Student: What are we starting from?

Tutor: A nanobody set against helices of an OmpH family outer membrane protein from Flavivirga. All structures and outcomes here are computed, not measured.

Student: So these are the sequences.

Target: MNLQKTILSLLFFIIASSVTFAQQDVDSQINDLIKKDNVMLTENDKSLKLTEEQTLKLKEAYKKLVLFENDLPRSKKKKKEAYREAMTPILSETMAYKRSLLTSKQLAAYNAYDAR

Starting nanobody: QVQLVESGGGSVQAGGSLRLSCAASGRTFSRLNFAWFRQAPGKERENVAVIFAKIEATYYAESVKGRFTISRDNAKNTVYLQMNSLKPEDTAVYYCAAFPSGIPNVNNPDAYDYWGQGTQVTVSS

Predicted structure:
């Protein structure tokens, strides 16, 4: 498993979404992240969708992530390297937490999607 | 370098409660992710609970869910494990552990950079 590729993939999603998310509320941003997770989990098996409990826990973590990103100084948001440095710790925590919530089958599906 | 020292272990009857403390010395406590592990005689060391630094999310092993609560106090550089409704199966040496960053398998002891010496918890029936 390539943990660094996983961090980079989530970071690209956040960076690409930041332009569009600058005009969305926090709940919409959280819901988009959950939707992305379910796309990844269910590509080959619809039964691997996040449960209600998993969804609730991830939304709480994603709220912390989204609020942290929203509170970053504009100077850190403008420069790609500064943004990466500021976001990597909380992204890493969020990914480690998400992986701890997934069943073995869900984790395998997630890793297979990332390997593409 | 970080040093971790556990305290609060002891003997208690089943149904009782104990609160473990993990005092951390050194720099950057607020950036560390912490876990409690335990090891019963003849068994492998297992993760009990994790608390993350920035997202503040917690994870619990199924066997302790609803009975144990992990928390942190950044002002005191201390992590706690509140253990309620204790069972004889909870008898073990409890260890505080920490890692600074990355995406580890939080259940894998090898993912943790810093460890305490352990504190004994004994639950009699």
């Amino acid at each position: 498993m390539n943990l660094q590729k996983t961090i980079l993939s989530l970071l690209f999603f956040i960076i690409a979404s930041s332009v569009t998310f600058a005009q969305q509320d926090v709940d919409s941003q959280i819901n988009d992240l959950i939707k992305k997770d379910n796309v990844m989990l269910t590509e080959n098996d619809k039964s691997l969708k996040l449960t209600e409990e998993q969804t609730l826990k991830l939304k709480e973590a994603y709220k912390k992530l989204v609020l942290f990103e929203n509170d970053l100084p504009r100077s850190k948001k403008k420069k790609k390297e500064a943004y990466r440095e500021a976001m990597t710790p909380i992204l890493s925590e969020t990914m480690a937490y998400k992986r701890s919530l997934l069943t073995s089958k869900q984790l395998a599906a997630y890793n297979a999607y990332d390997a593409r | 370098q970080v040093q971790l020292v556990e305290s609060g272990g002891g003997s208690v009857q089943a149904g009782g409660s104990l609160r473990l403390s993990c005092a951390a010395s050194g720099r950057t406590f607020s950036r560390l992710n912490f876990a409690w592990f335990r090891q019963a005689p003849g068994k492998e060391r297992e993760n009990v609970a994790v608390i993350f630094a920035k997202i503040e999310a917690t994870y619990y092993a199924e066997s302790v869910k609803g009975r144990f609560t992990i928390s942190r106090d950044n002002a005191k550089n201390t992590v706690y494990l509140q253990m309620n409704s204790l069972k004889p199966e909870d008898t073990a040496v409890y260890y505080c552990a920490a890692f600074p960053s990355g995406i580890p398998n939080v259940n894998n002891p090898d993912a943790y950079d810093y460890w305490g010496q352990g504190t004994q918890v004994t639950v009699s029936s």

How does it sit?

Tutor: Numbering each chain sequentially, without an antibody scheme, CDR2 makes most of the contact. Its Phe52, Lys54 and Ile55 surround target Glu93, and its Glu56 forms a salt bridge with target Lys64. CDR1 adds Asn33, and CDR3 adds Ile103.

Student: Binder Ala57 rests on target Tyr97, and Ile103 on target Leu3, Ser92, Met95 and Ala96. What do A57F and I103R do?

Tutor: Predicted affinity falls sharply, and no reliable pose emerges. Phenylalanine may crowd Tyr97, or arginine may suit that largely nonpolar patch poorly; the pair cannot be separated. The starting design remains our template, the best so far.

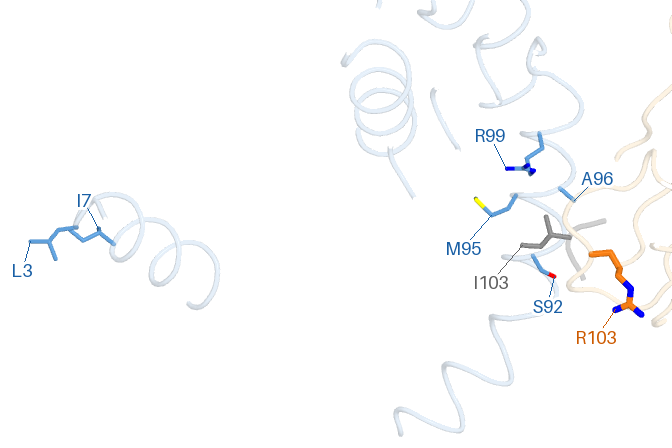
I103R near target Leu3, Ser92, Met95 and Ala96, with the old side chain gray, the new one orange and target residues blue. Throughout, dashed lines are the polar contacts of just the one model drawn; some don't hold up in repeat predictions, and the text doesn't count them.

Student: Binder Thr58 only grazes target Tyr97. What about T58Y?

Tutor: Computed binding is about level, so the template stays. Tyrosine also just brushes Tyr97, and contacts gained and lost elsewhere bring no net benefit.

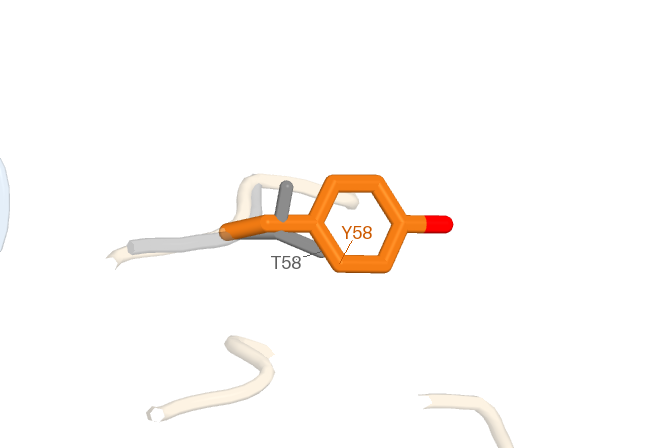
T58Y, with no target residue close enough to draw.

Student: Binder Val106 hardly reaches target Ser100. And V106I?

Tutor: This mutant outperforms the template in silico and replaces it. Ile106 packs against Ser100, its extra carbon probably closing a gap. The loop's contacts also shift: binder Pro104 gains a backbone hydrogen bond to target Arg99, while Ile103 leaves target Ser92, Met95 and Ala96.

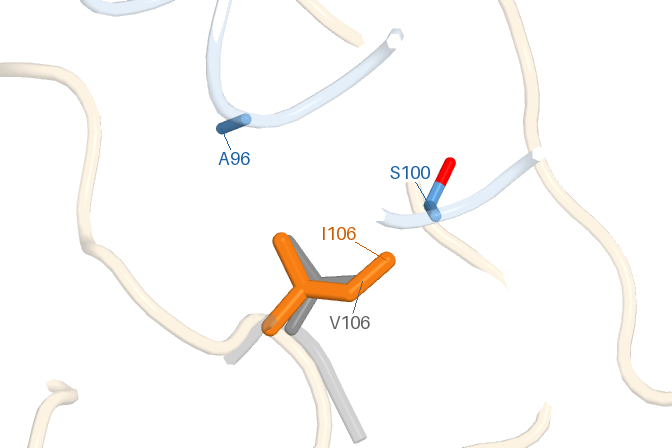
V106I beside target Ala96 and Ser100.

Student: Binder Asn33 lies against target Glu93. How does N33S fare?

Tutor: Predicted affinity holds steady, and we keep asparagine. Ser33 and the backbone of binder Ala53 hydrogen-bond to Glu93, and binder Ser101 meets target Pro89, but the bond to Arg99 disappears. These changes may cancel.

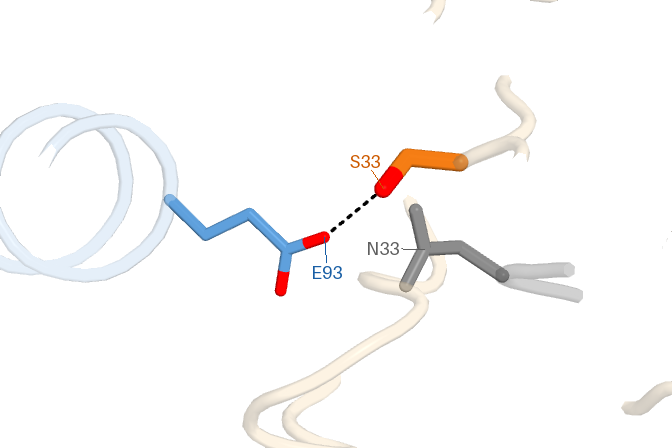
N33S beside target Glu93.

Student: Binder Phe52 covers target Glu93, Ala96 and Tyr97. What happens with F52P?

Tutor: The modelled interface deteriorates badly, leaving no trustworthy pose. Proline removes the aromatic surface and may also distort the backbone.

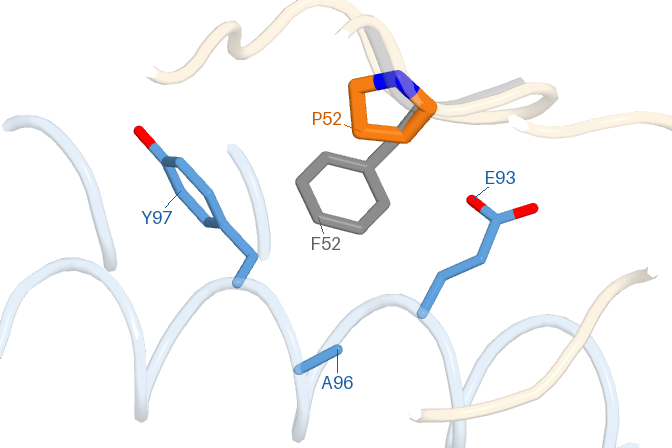
F52P overlaid on the template's pose, near target Glu93, Ala96 and Tyr97.

Student: And F52L, against those same residues?

Tutor: It is expected to reduce affinity greatly, again without a dependable pose. Leucine is hydrophobic and easier on the backbone, so losing the ring itself seems to matter.

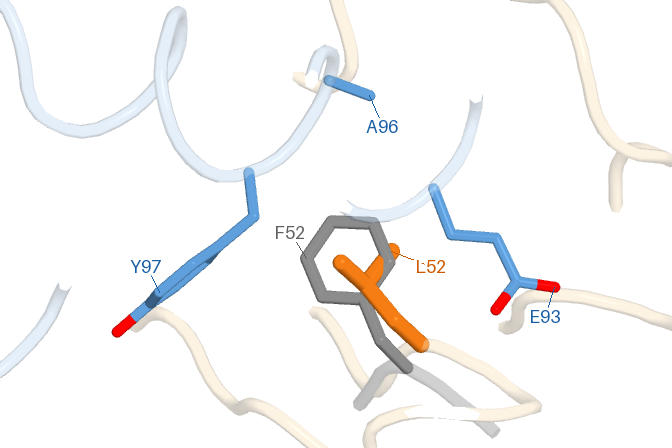
F52L near target Glu93, Ala96 and Tyr97.

Student: What about F52M in that spot?

Tutor: Computed binding goes far down, and the pose is uncertain. Even flexible methionine cannot stand in, suggesting that the site needs a broad, flat side chain. Phe52 stays.

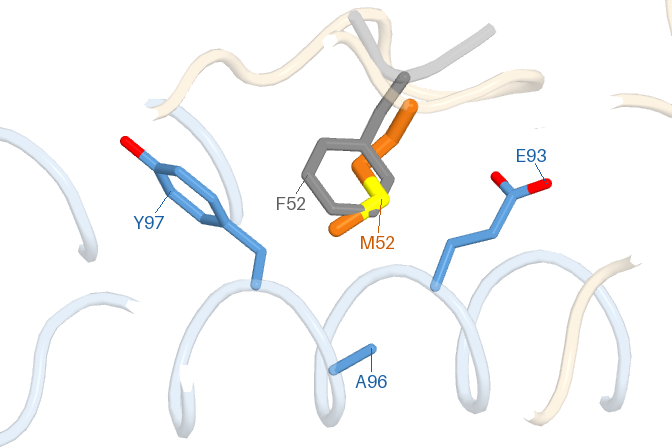
F52M near target Glu93, Ala96 and Tyr97.

Student: Binder Ile55 packs against target Lys64, Ile90, Glu93 and Tyr97, with a backbone hydrogen bond to Glu93. Pro104 has its bond to target Arg99. What of I55K with P104W?

Tutor: The mutant underperforms severely in silico, with no credible placement. Lysine could bring an unwelcome charge near target Lys64, and tryptophan could be too bulky. Either might be responsible.

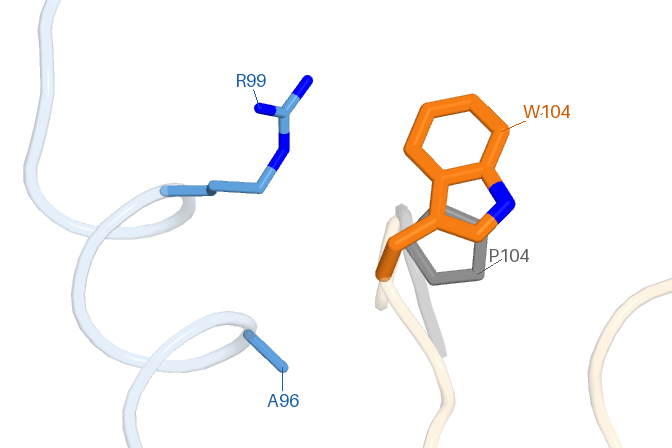
P104W overlaid on the template's pose, near target Ala96 and Arg99.

Student: Next come P104V and I106V, at the binder residues touching target Arg99 and Ser100.

Tutor: Predicted affinity drops steeply. Val104 merely skims target Ala96 and Val106 skims Ser100, though binder Ile103 picks up target Leu3. Undoing the earlier gain at 106 probably contributes, but the share of P104V is unknown.

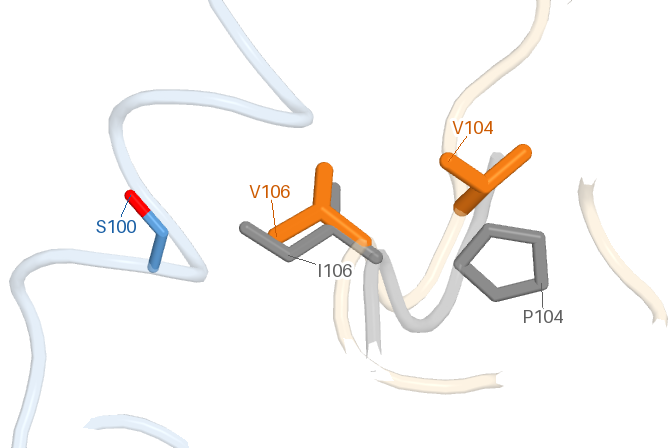
I106V and P104V, with the template overlaid on the new pose and target Ser100 drawn.

Student: Back to Ile55, in its pocket by target Ile90 and Tyr97, and Pro104 by Arg99. What about I55Q with P104E?

Tutor: Computed binding goes down heavily, and no pose is convincing. Both mutants that make position 55 polar fare poorly, consistent with a need for hydrophobic packing, but both also alter 104.

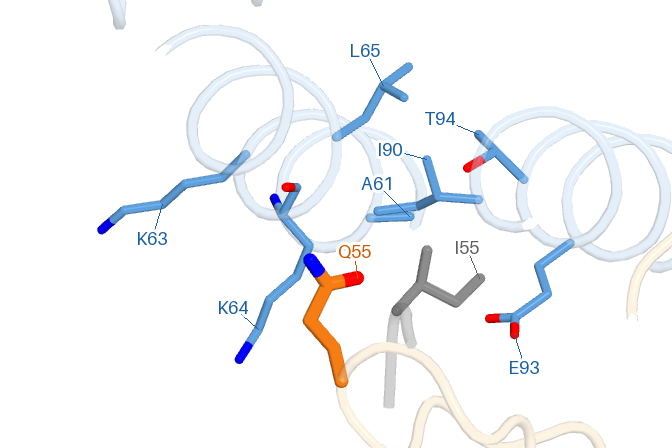
I55Q overlaid on the template's pose, among target residues including Lys64, Ile90 and Glu93.

Student: Binder Ile106 sits against target Ser100. And I106F?

Tutor: The modelled interface deteriorates, so isoleucine stays. Phenylalanine still packs on Ser100, but Pro104 loses its bond to target Arg99. The ring may be large enough to displace the loop.

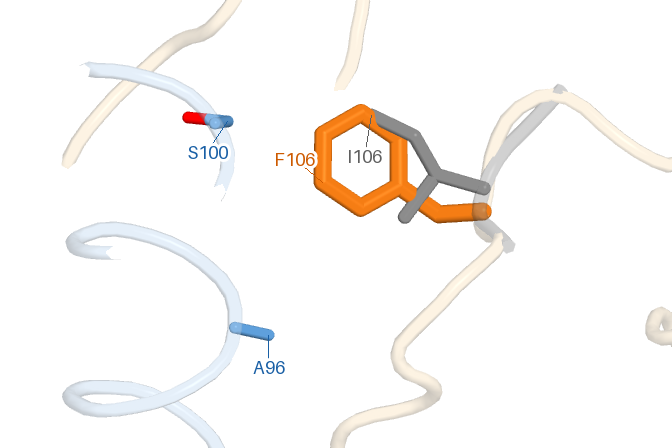
I106F near target Ala96 and Ser100, with the template overlaid on the new pose.

Student: Binder Arg31 has no lasting target contact, while Pro104 bonds to target Arg99. What do R31S and P104T give?

Tutor: Predicted affinity rises, and this becomes the template. Ser31 makes no stable contact either, while Thr104 packs against target Leu3 in place of the Arg99 bond. That packing may help, though neither edit is seen alone.

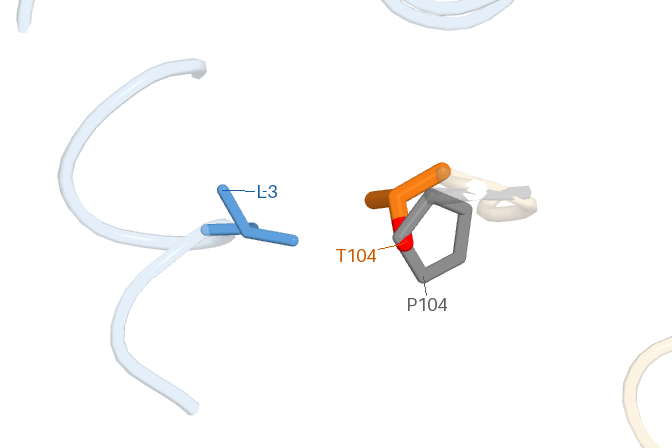
P104T beside target Leu3.

Student: Binder Ser101 lightly brushes target Pro89 and Ser92. Does S101A matter?

Tutor: It performs much like the template in silico and is not kept. Alanine makes the same faint contacts, so the hydroxyl appears to add little.

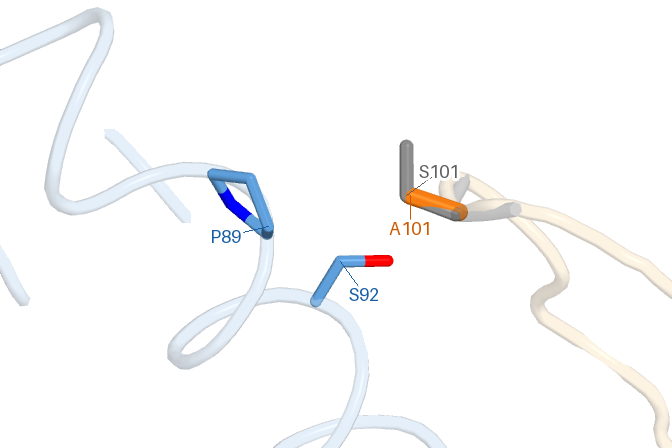
S101A near target Pro89 and Ser92.

Student: Binder Lys54 lies on target Pro89, Ile90 and Glu93, its backbone hydrogen-bonded to Glu93. How about K54L?

Tutor: This edit is expected to enhance affinity, and it joins the template. Leucine keeps all those contacts, so they alone don't explain the gain. Plausibly, nonpolar Pro89 and Ile90 prefer an uncharged, hydrophobic neighbour.

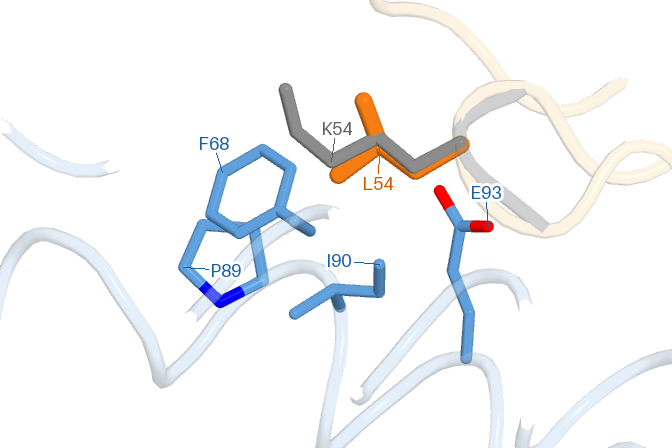
K54L among target Phe68, Pro89, Ile90 and Glu93.

Student: Binder Asn105 has no consistent partner on the target. And N105D?

Tutor: Computed binding is essentially unchanged, and the template stands. Aspartate finds no partner either, which probably explains why its charge is tolerated.

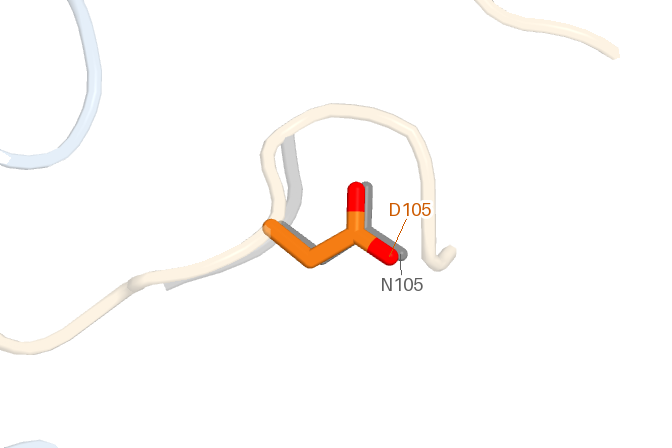
N105D, with no target residue within drawing range.

Student: Leu54 covers target Pro89, Ile90 and Glu93, and Ile106 meets target Ser100. What follows from L54R with I106D?

Tutor: The modelled interface deteriorates sharply. Arg54 keeps those contacts and adds a salt bridge to Glu93, but Asp106 loses hold of Ser100. The bridge evidently cannot offset the cost, which may come from charge at either position.

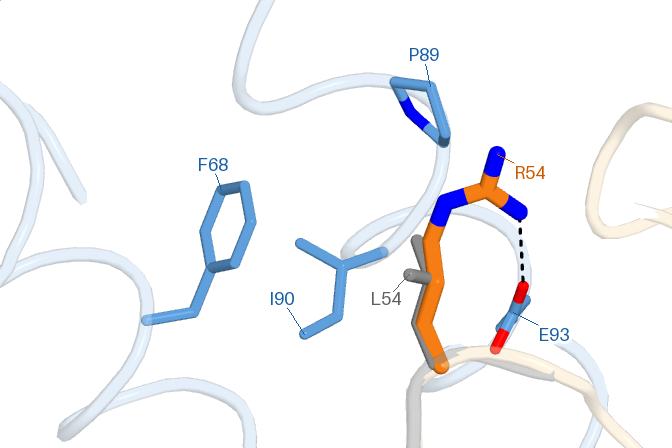
L54R among target Phe68, Pro89, Ile90 and Glu93.

Student: Which design comes out best overall?

Tutor: The one carrying R31S, K54L, P104T and V106I. It far outperforms the starting design in silico, and its interface is predicted with confidence.

Final nanobody: QVQLVESGGGSVQAGGSLRLSCAASGRTFSSLNFAWFRQAPGKERENVAVIFALIEATYYAESVKGRFTISRDNAKNTVYLQMNSLKPEDTAVYYCAAFPSGITNINNPDAYDYWGQGTQVTVSS

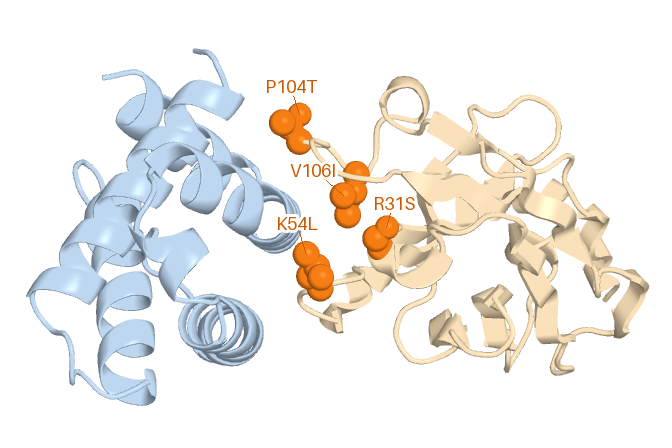
The final complex, with the target pale blue, the binder pale orange and side chains that differ from the start as orange spheres.

Student: What does this target want from a binder?

Tutor: The predictions favor hydrophobic cover along the target helix from Pro89 to Ser100. That means an aromatic ring at binder position 52, leucine at 54 and probably isoleucine at 55, with the backbones of 54 and 55 hydrogen-bonded to target Glu93. Binder Glu56 pairs with target Lys64 at the edge.

In CDR3, they favor medium-sized isoleucine at 106 against target Ser100 and, less certainly, threonine at 104 against target Leu3, while binder Gly102 offers a backbone bond to target Ser92. Binder positions 33, 58, 101 and 105 tolerate the substitutions tried.

They argue against removing the ring at 52, against shrinking 106 or giving it a bulky ring, and, more tentatively, against charges at the packing positions, even where a salt bridge can form.